Student: The target is a DUF2007 domain-containing protein from Chloroflexota, possibly just one domain of it. Its sequence is: MVADKPDPLVKIAVARDEVEANVWKDALEQDGIKPYVKSLDPLTPLGVAPSLPASFELYVRSADEKRARWILGQDQPSG

The starting nanobody is: QVQLVESGGGLVQAGDSLTLSCAASGRTFSYYAFGWFRQHPGKEREFVASISRDGRETYYADSVKGRFTISRDDVKNMVYLQMNSLKPEDTAVYYCAATVIYGPSVNKEKYRYWGQGTQVTVSS

Here is the predicted structure of the unmutated complex.
């Protein structure tokens, strides 16, 4: 088991649907970054049959945040 | 994940027009922005044109601005490059490329998916 310093998960993007989340996951994985997806369903907590999820949150380990943001186009313009 | 196939290249005369097509496979077309790049013999791929994911923003290399137009058809899953007033210096292999970045990008390193290329040869 690799025991390291805490490397917290950081939210880097919010996908509008599961397909978008999977497209971003695939792009990150091609560069060796492990993504984590959290599904948001605003109606689930009320015990009502869940509607379609409203969004998907995408996380990476903090050590990967800069690279992940660059891959997804969240980096600053040069200049 | 997305597979790209270019077509429409060929041999034309200077001053002619030509339309390149890029067919994208899969159900994810609308989740990508696209670009066209070209590679002259012995050179690295250079940026030609790009179009945002929603189709509202485009960029062009200075050398092609006013002559080339990029477009996308989200119904047919096609990207096009309309090339007018072709010059011998436009001779190159043209590549279609896709990125998960929403806006148009000129940076080839931002594009993760590439087609095999189609040859355009413009004779004088």
């Amino acid at each position: 088991m690799v025991a390291d310093k805490p490397d917290p998960l950081v939210k880097i993007a919010v996908a509008r649907d599961e397909v978008e989340a999977n497209v971003w996951k695939d792009a990150l994985e091609q560069d060796g970054i492990k993504p984590y997806v959290k599904s948001l369903d605003p109606l689930t907590p009320l015990g009502v049959a869940p509607s379609l999820p409203a969004s998907f949150e995408l996380y990476v380990r903090s050590a990967d945040e800069k690279r992940a943001r660059w891959i997804l186009g969240q980096d600053q313009p040069s200049g | 994940q997305v597979q790209l196939v270019e077509s429409g290249g060929g041999l034309v005369q200077a001053g002619d027009s030509l339309t390149l097509s890029c067919a994208a496979s899969g159900r994810t077309f609308s989740y990508y922005a696209f670009g066209w790049f070209r590679q002259h013999p012995g050179k690295e791929r250079e940026f030609v044109a790009s179009i945002s994911r929603d189709g509202r923003e485009t960029y062009y290399a200075d050398s092609v601005k006013g002559r080339f137009t990029i477009s996308r058809d989200d119904v047919k899953n096609m990207v096009y490059l309309q090339m007018n007033s072709l010059k011998p210096e436009d001779t190159a292999v043209y590549y279609c490329a896709a990125t998960v970045i929403y806006g148009p990008s000129v940076n080839k390193e931002k594009y993760r998916y590439w087609g095999q290329g189609t040859q355009v040869t413009v004779s004088s």

How does it sit?

Tutor: Every structure and outcome here is a computer prediction, with no lab measurement behind it. Residues are numbered sequentially along each chain, without an antibody scheme.

The binder lies against a largely helical surface. In CDR1, Thr28 and Tyr32 touch target Val23, while Tyr31 hydrogen-bonds to target Asp17 and rests against Val19 and Glu20. Arg53 in CDR2 forms a salt bridge with that glutamate. In CDR3, Val100 and Ile101 cover mostly nonpolar ground, Glu109 and Lys110 meet target Trp70, and Arg112 and Tyr113 reach the area around target Gln30.

Student: What happens with tyrosine in place of both Lys110 and Arg112 in the binder?

Tutor: Predicted binding is greatly reduced, and the variant has no reliable placement. Lys110 hydrogen-bonds to the backbone of target Trp70 and pairs with Asp75, while Arg112 pairs with target Asp31. Neutral tyrosines can form neither salt bridge, which may explain the loss.

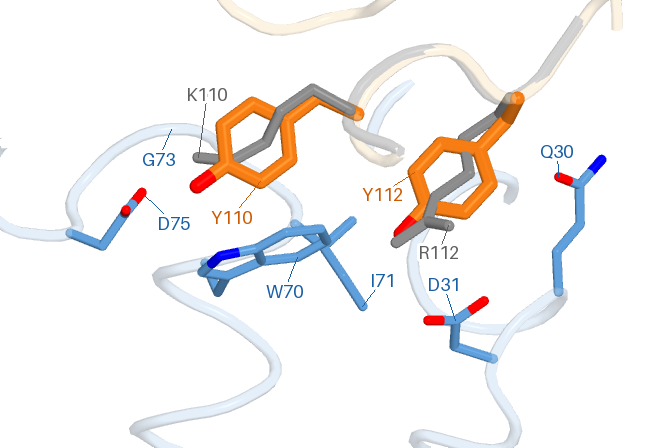
Tyrosines at 110 and 112, overlaid on the earlier pose near target Asp31, Trp70 and Asp75, with old side chains gray, new ones orange and target residues blue. Throughout, dashed lines are the polar contacts of just the one model drawn; the text follows the consensus of the predictions, so the two can differ.

Student: And methionine in place of Val100, with aspartate in place of Tyr113?

Tutor: The modelled interface deteriorates sharply. Val100 nestles against target Val23, Trp24 and Ala27. Methionine keeps the last two and gains Leu72 and a backbone hydrogen bond to Trp24, but the binder shifts and CDR1 loses its packing on target Val19 and Val23. Asp113 also gives up tyrosine's hydrogen bond to target Asp26. The longer methionine may be displacing the binder.

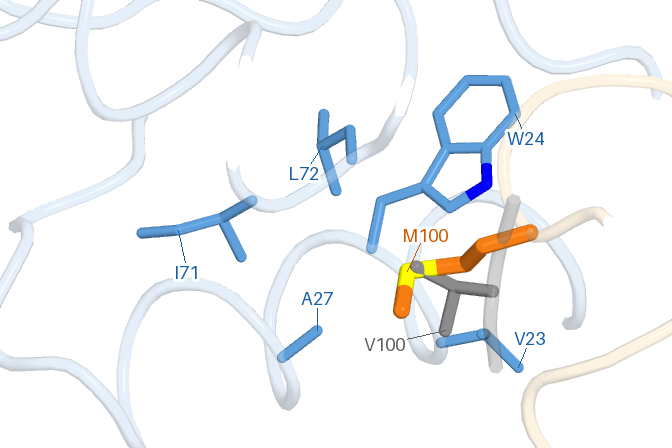
Methionine at 100 beside target Val23, Trp24, Ala27 and Leu72.

Student: What about arginine in place of Tyr31 and proline in place of Tyr32?

Tutor: Predicted affinity is far lower, with no dependable pose. Both rings that lie along target Val19 and Val23 are gone. Arginine might seem suited to the nearby acids, but it packs differently, and proline could distort CDR1.

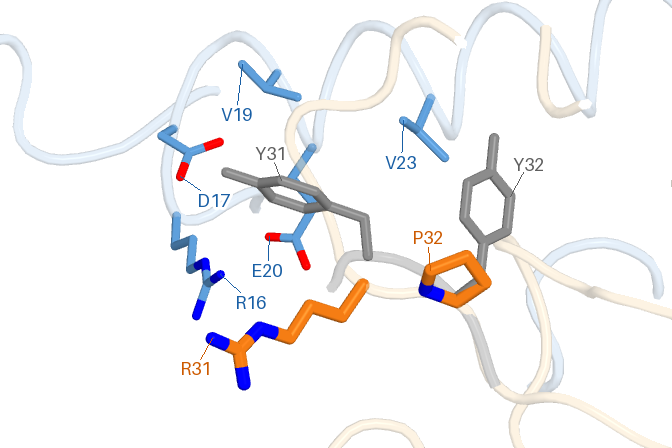
Arginine at 31 and proline at 32, overlaid on the earlier pose near target Asp17, Glu20 and Val23.

Student: Suppose we put phenylalanine in place of Ile101 and arginine in place of Glu109?

Tutor: That is expected to hurt badly, and the docking becomes uncertain. Ile101 fits against target Leu72 and Gly73, where a ring may be too bulky. The other change reverses a charge beside target Trp70, so either could be responsible.

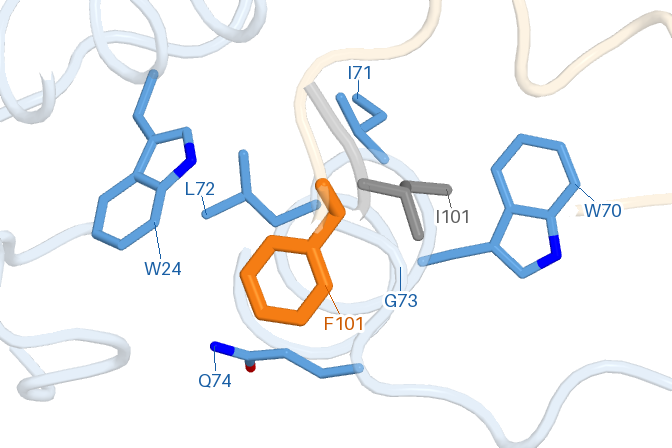
Phenylalanine at 101 near target Trp70, Leu72 and Gly73.

Student: How about arginine in place of Tyr31, with leucine in place of Lys110?

Tutor: Predicted binding is much weaker, and no clear arrangement emerges. Leucine cannot supply lysine's hydrogen bond or its salt bridge to target Asp75, and CDR1 loses a ring at the same time. The starting design is still the current lead.

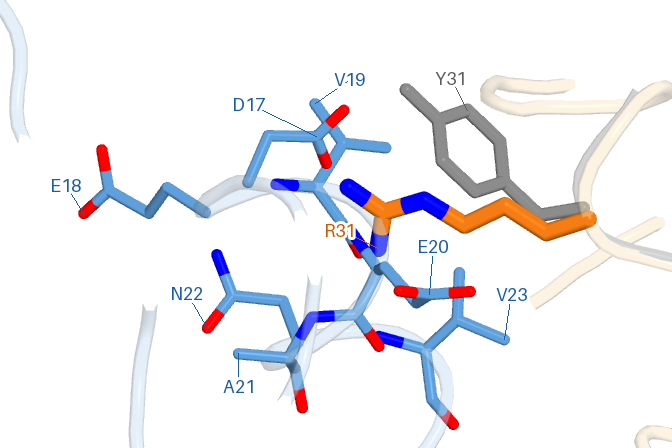
Arginine at 31, overlaid on the earlier pose near target Asp17, Val19 and Glu20.

Student: What does tyrosine in place of Glu109 do, with glutamine in place of Arg112?

Tutor: Predicted binding is improved, making this the current lead. Arg112's salt bridge to target Asp31 and contact with Ile71 give way to Gln112 resting on target Ala27, with a backbone hydrogen bond to Gln30. Tyr109 only grazes target Trp70. The shorter, neutral glutamine may fit the helix better, though the two changes cannot be separated.

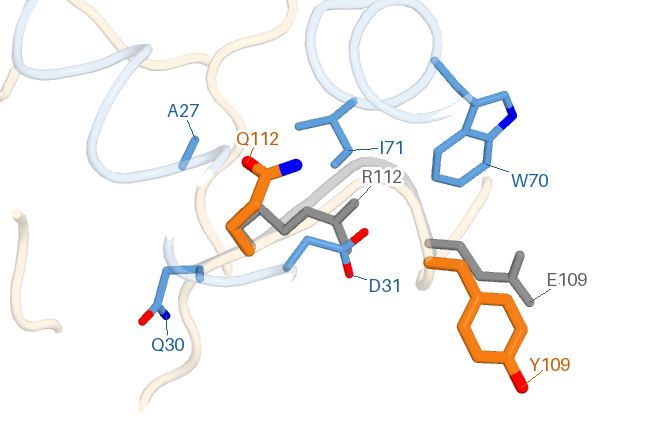
Glutamine at 112 and tyrosine at 109 with target Ala27, Gln30, Asp31 and Trp70.

Student: From that lead, what about glutamine in place of Thr28 and isoleucine in place of Tyr31?

Tutor: Predicted affinity falls steeply, leaving the binder's position unresolved. In the current lead, both original residues touch target Val23. Isoleucine cannot hydrogen-bond to target Asp17 through its side chain, and glutamine puts a longer polar group beside a nonpolar spot.

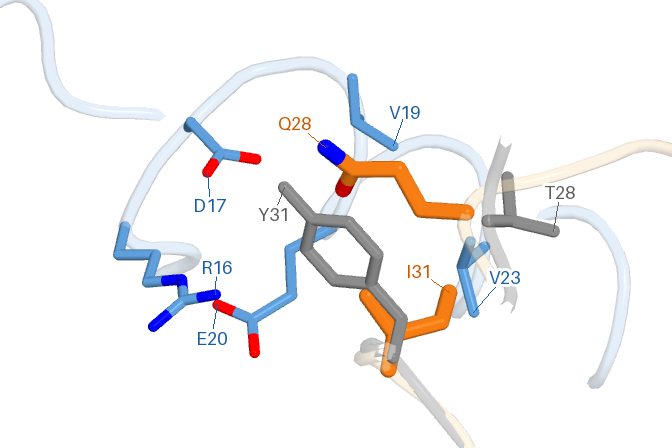
Isoleucine at 31 and glutamine at 28, overlaid on the earlier pose near target Asp17, Val19 and Val23.

Student: And phenylalanine in place of Val100, with valine in place of Tyr109?

Tutor: The modelled interface is far worse, with no trustworthy pose. Tyr109 has little contact to lose, so I suspect position 100, where the space among target Val23, Trp24 and Ala27 may not accept a ring.

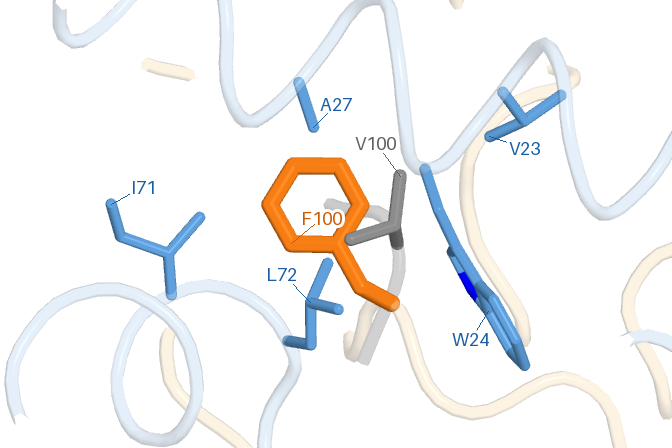
Phenylalanine at 100 beside target Val23, Trp24 and Ala27.

Student: Then methionine in place of Tyr32 and tryptophan in place of Val100?

Tutor: Predicted binding weakens greatly, and the binder finds no definite seat. Both positions meet target Val23. Tryptophan probably crowds the space valine fills, while flexible methionine may cover the helix less well than a flat ring.

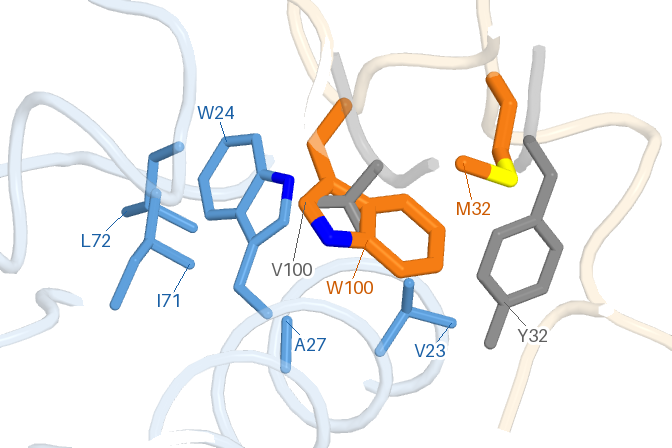
Tryptophan at 100 and methionine at 32 near target Val23, Trp24 and Ala27.

Student: What comes of phenylalanine in place of Ile101, with alanine in place of Gln112?

Tutor: This pair is expected to hurt severely, and its placement is unreliable. Alanine offers less surface to target Ala27 than glutamine does. Phenylalanine at 101 now appears in two poor variants, suggesting an awkward fit against target Leu72 and Gly73.

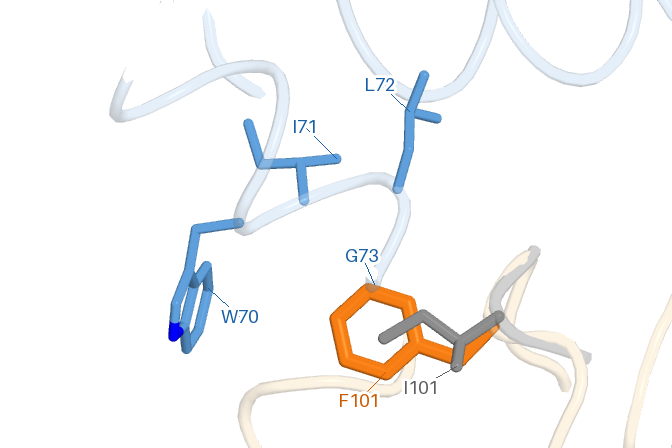
Phenylalanine at 101 beside target Ile71, Leu72 and Gly73.

Student: What about asparagine in place of Tyr31 and isoleucine in place of Lys110?

Tutor: Predicted affinity is much lower, without a settled pose. Asparagine can hydrogen-bond, but is probably too short to span tyrosine's contacts from target Asp17 to Val23. Isoleucine leaves target Asp75 without its positive partner.

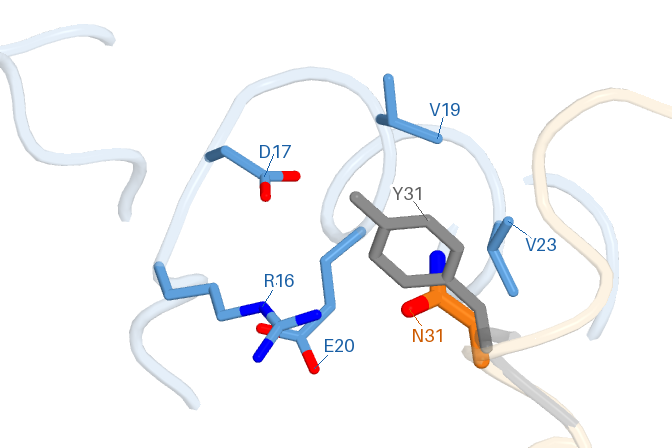
Asparagine at 31, overlaid on the earlier pose near target Asp17, Glu20 and Val23.

Student: And leucine in place of Tyr31, with proline in place of Val100?

Tutor: The modelled interface deteriorates heavily, and the pose is in doubt. Leucine is nonpolar but lacks a hydroxyl for target Asp17. Proline is near valine's size, yet its constrained backbone could reshape CDR3 where it meets target Trp24.

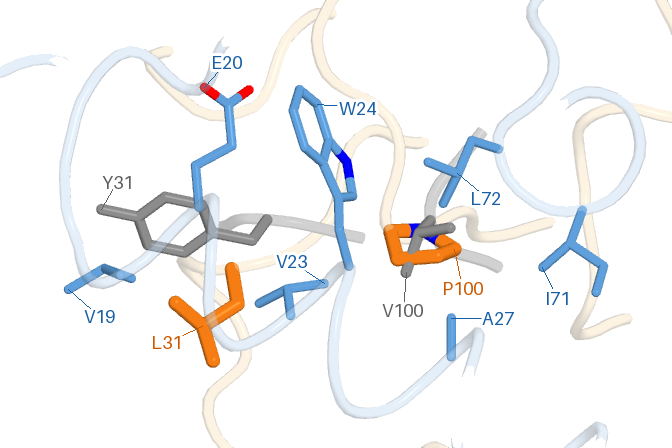
Leucine at 31 and proline at 100 near target Val19, Val23 and Trp24.

Student: What if phenylalanine goes in place of both Tyr31 and Tyr109?

Tutor: Predicted binding is sharply reduced, with no convincing placement. Each position loses only a hydroxyl. Since Tyr109 hardly meets the target, Tyr31's hydrogen bond to target Asp17 is the likelier loss, hinting that a ring alone is not enough.

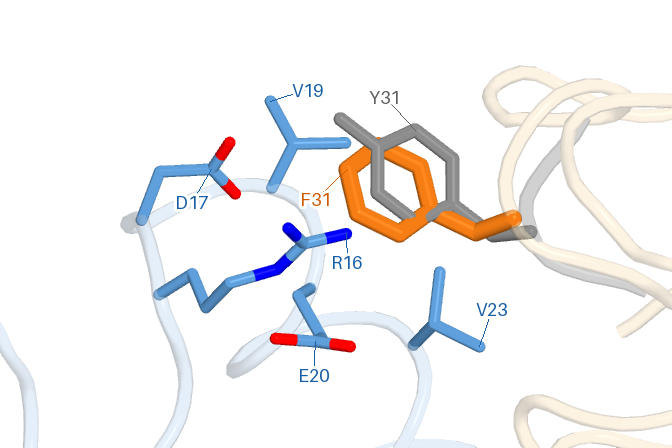
Phenylalanine at 31 beside target Asp17, Val19 and Glu20.

Student: How about threonine in place of Ser105 and arginine in place of Lys110?

Tutor: Predicted affinity is higher, and this becomes the current lead. Arginine keeps lysine's packing and backbone hydrogen bond at target Trp70, preserves the Asp75 salt bridge, and also reaches Gln76. Its broader charged tip plausibly suits this acidic loop. Neither residue at 105 contacts the target consistently, though an indirect contribution is possible.

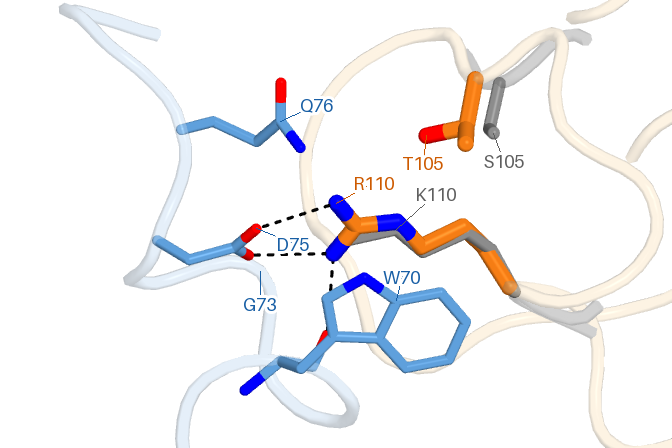
Arginine at 110 and threonine at 105, with target Trp70, Asp75 and Gln76.

Student: Building on that, what about asparagine in place of Tyr31 and threonine in place of Ile101?

Tutor: Predicted binding is far weaker, and the docking is indefinite. Besides shortening the side chain that reaches target Asp17, this puts a smaller, more polar residue against target Leu72, probably sacrificing nonpolar packing.

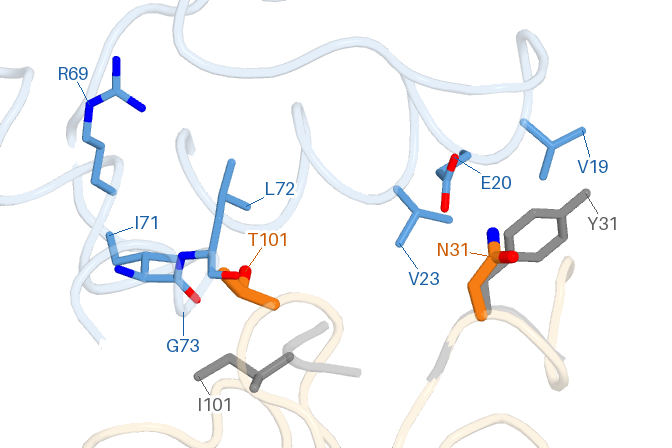
Asparagine at 31 and threonine at 101, overlaid on the earlier pose near target Glu20, Val23 and Leu72.

Student: And glutamate in place of Tyr109, with valine in place of Tyr113?

Tutor: The modelled interface improves, so both changes enter the current lead. The restored Glu109 only brushes target Trp70, as tyrosine does. Val113 has no lasting target contact, giving up the hydrogen bond to Asp26 and the packing against Gln30. These contacts don't explain the gain, but they suggest Tyr113 is dispensable.

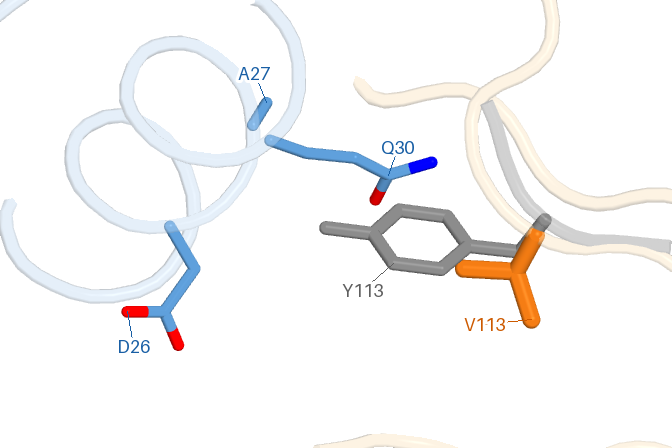
Valine at 113 near target Asp26, Ala27 and Gln30.

Student: What about valine in place of Tyr31 and histidine in place of Arg110?

Tutor: These are expected to hurt greatly, and no firm pose results. In the current lead, Arg110 also hydrogen-bonds to target Gln76. Histidine, shorter and mostly neutral, is unlikely to maintain that network, while valine lacks tyrosine's reach and hydroxyl.

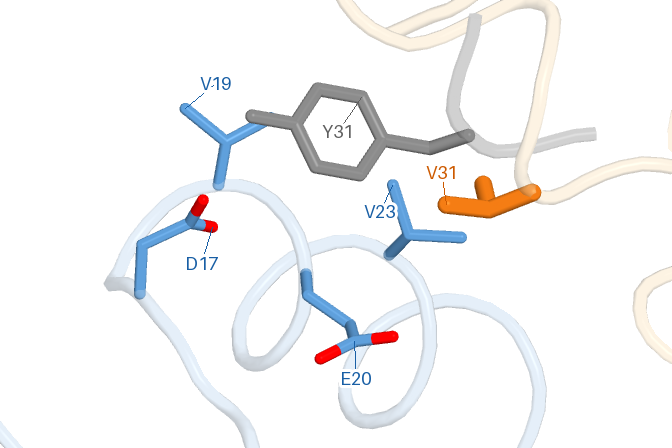
Valine at 31 near target Asp17, Val19, Glu20 and Val23.

Student: And aspartate in place of Tyr32, with methionine in place of Arg110?

Tutor: Predicted affinity drops a long way, and the binder cannot be placed with confidence. Aspartate brings a charge to nonpolar target Val23, on an already acidic face. Methionine has length, but no charge for target Asp75 and no side-chain hydrogen-bond donor.

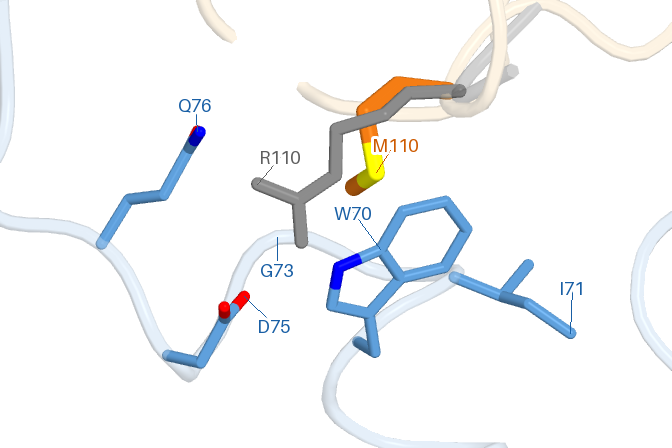
Methionine at 110, overlaid on the earlier pose near target Trp70, Asp75 and Gln76.

Student: What happens with lysine in place of Arg53 and methionine in place of Gln112?

Tutor: Predicted binding is much reduced. Met112 retains the contact with target Ala27 and the backbone hydrogen bond to Gln30. Lys53, however, scarcely reaches target Glu20, and the salt bridge disappears. That is the likelier cause, suggesting arginine's reach matters as well as its charge.

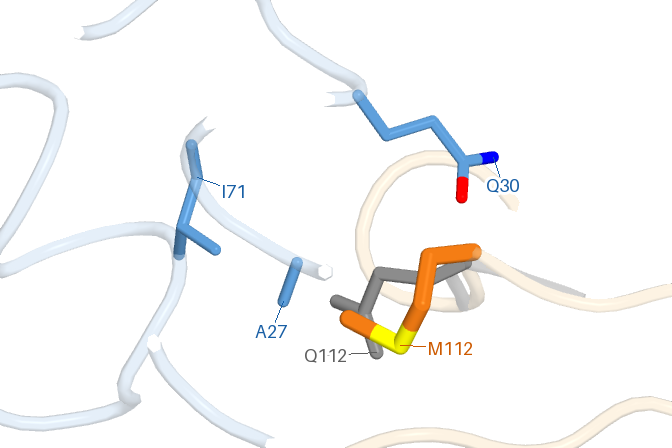
Methionine at 112 beside target Ala27, Gln30 and Ile71.

Student: Which design comes out best overall?

Tutor: The one carrying Thr105, Arg110, Gln112 and Val113, with Glu109 back as it began. Its interface is confidently modelled, and its predicted binding is far stronger than the starting design's. Its sequence is: QVQLVESGGGLVQAGDSLTLSCAASGRTFSYYAFGWFRQHPGKEREFVASISRDGRETYYADSVKGRFTISRDDVKNMVYLQMNSLKPEDTAVYYCAATVIYGPTVNKERYQVWGQGTQVTVSS

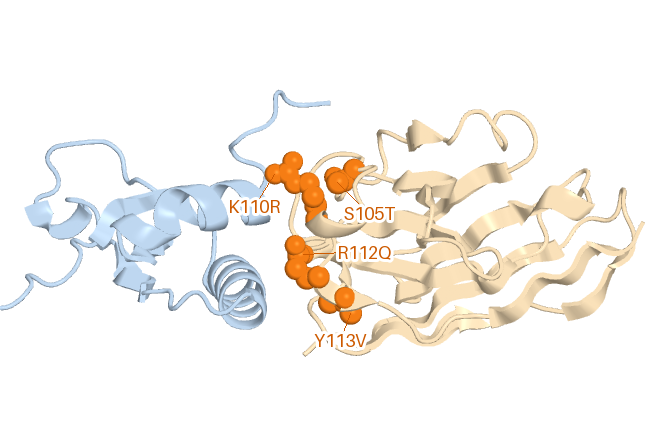
The final complex, with the target pale blue, the binder pale orange and side chains that differ from the start as orange spheres.

Student: So what does this target want from a binder?

Tutor: The predictions favor a compact nonpolar centre with well-placed polar contacts around it, although paired changes make each position's role an inference. Binder Val100 and Ile101 supply modest, branched side chains for target Val23, Trp24, Ala27 and Leu72, with Thr28 and Tyr32 also covering Val23. Binder Tyr31 offers both a ring for packing and a hydroxyl for target Asp17. Arginines at 53 and 110 reach target Glu20 and Asp75, and neutral Gln112 sits well against target Ala27 and Gln30. Positions 105, 109 and 113 need little direct contact.

The predictions argue against extra bulk at 100 or 101, proline in the contacting loops, replacing Tyr31 or Tyr32, shortening Arg53, and removing the positive charge at 110.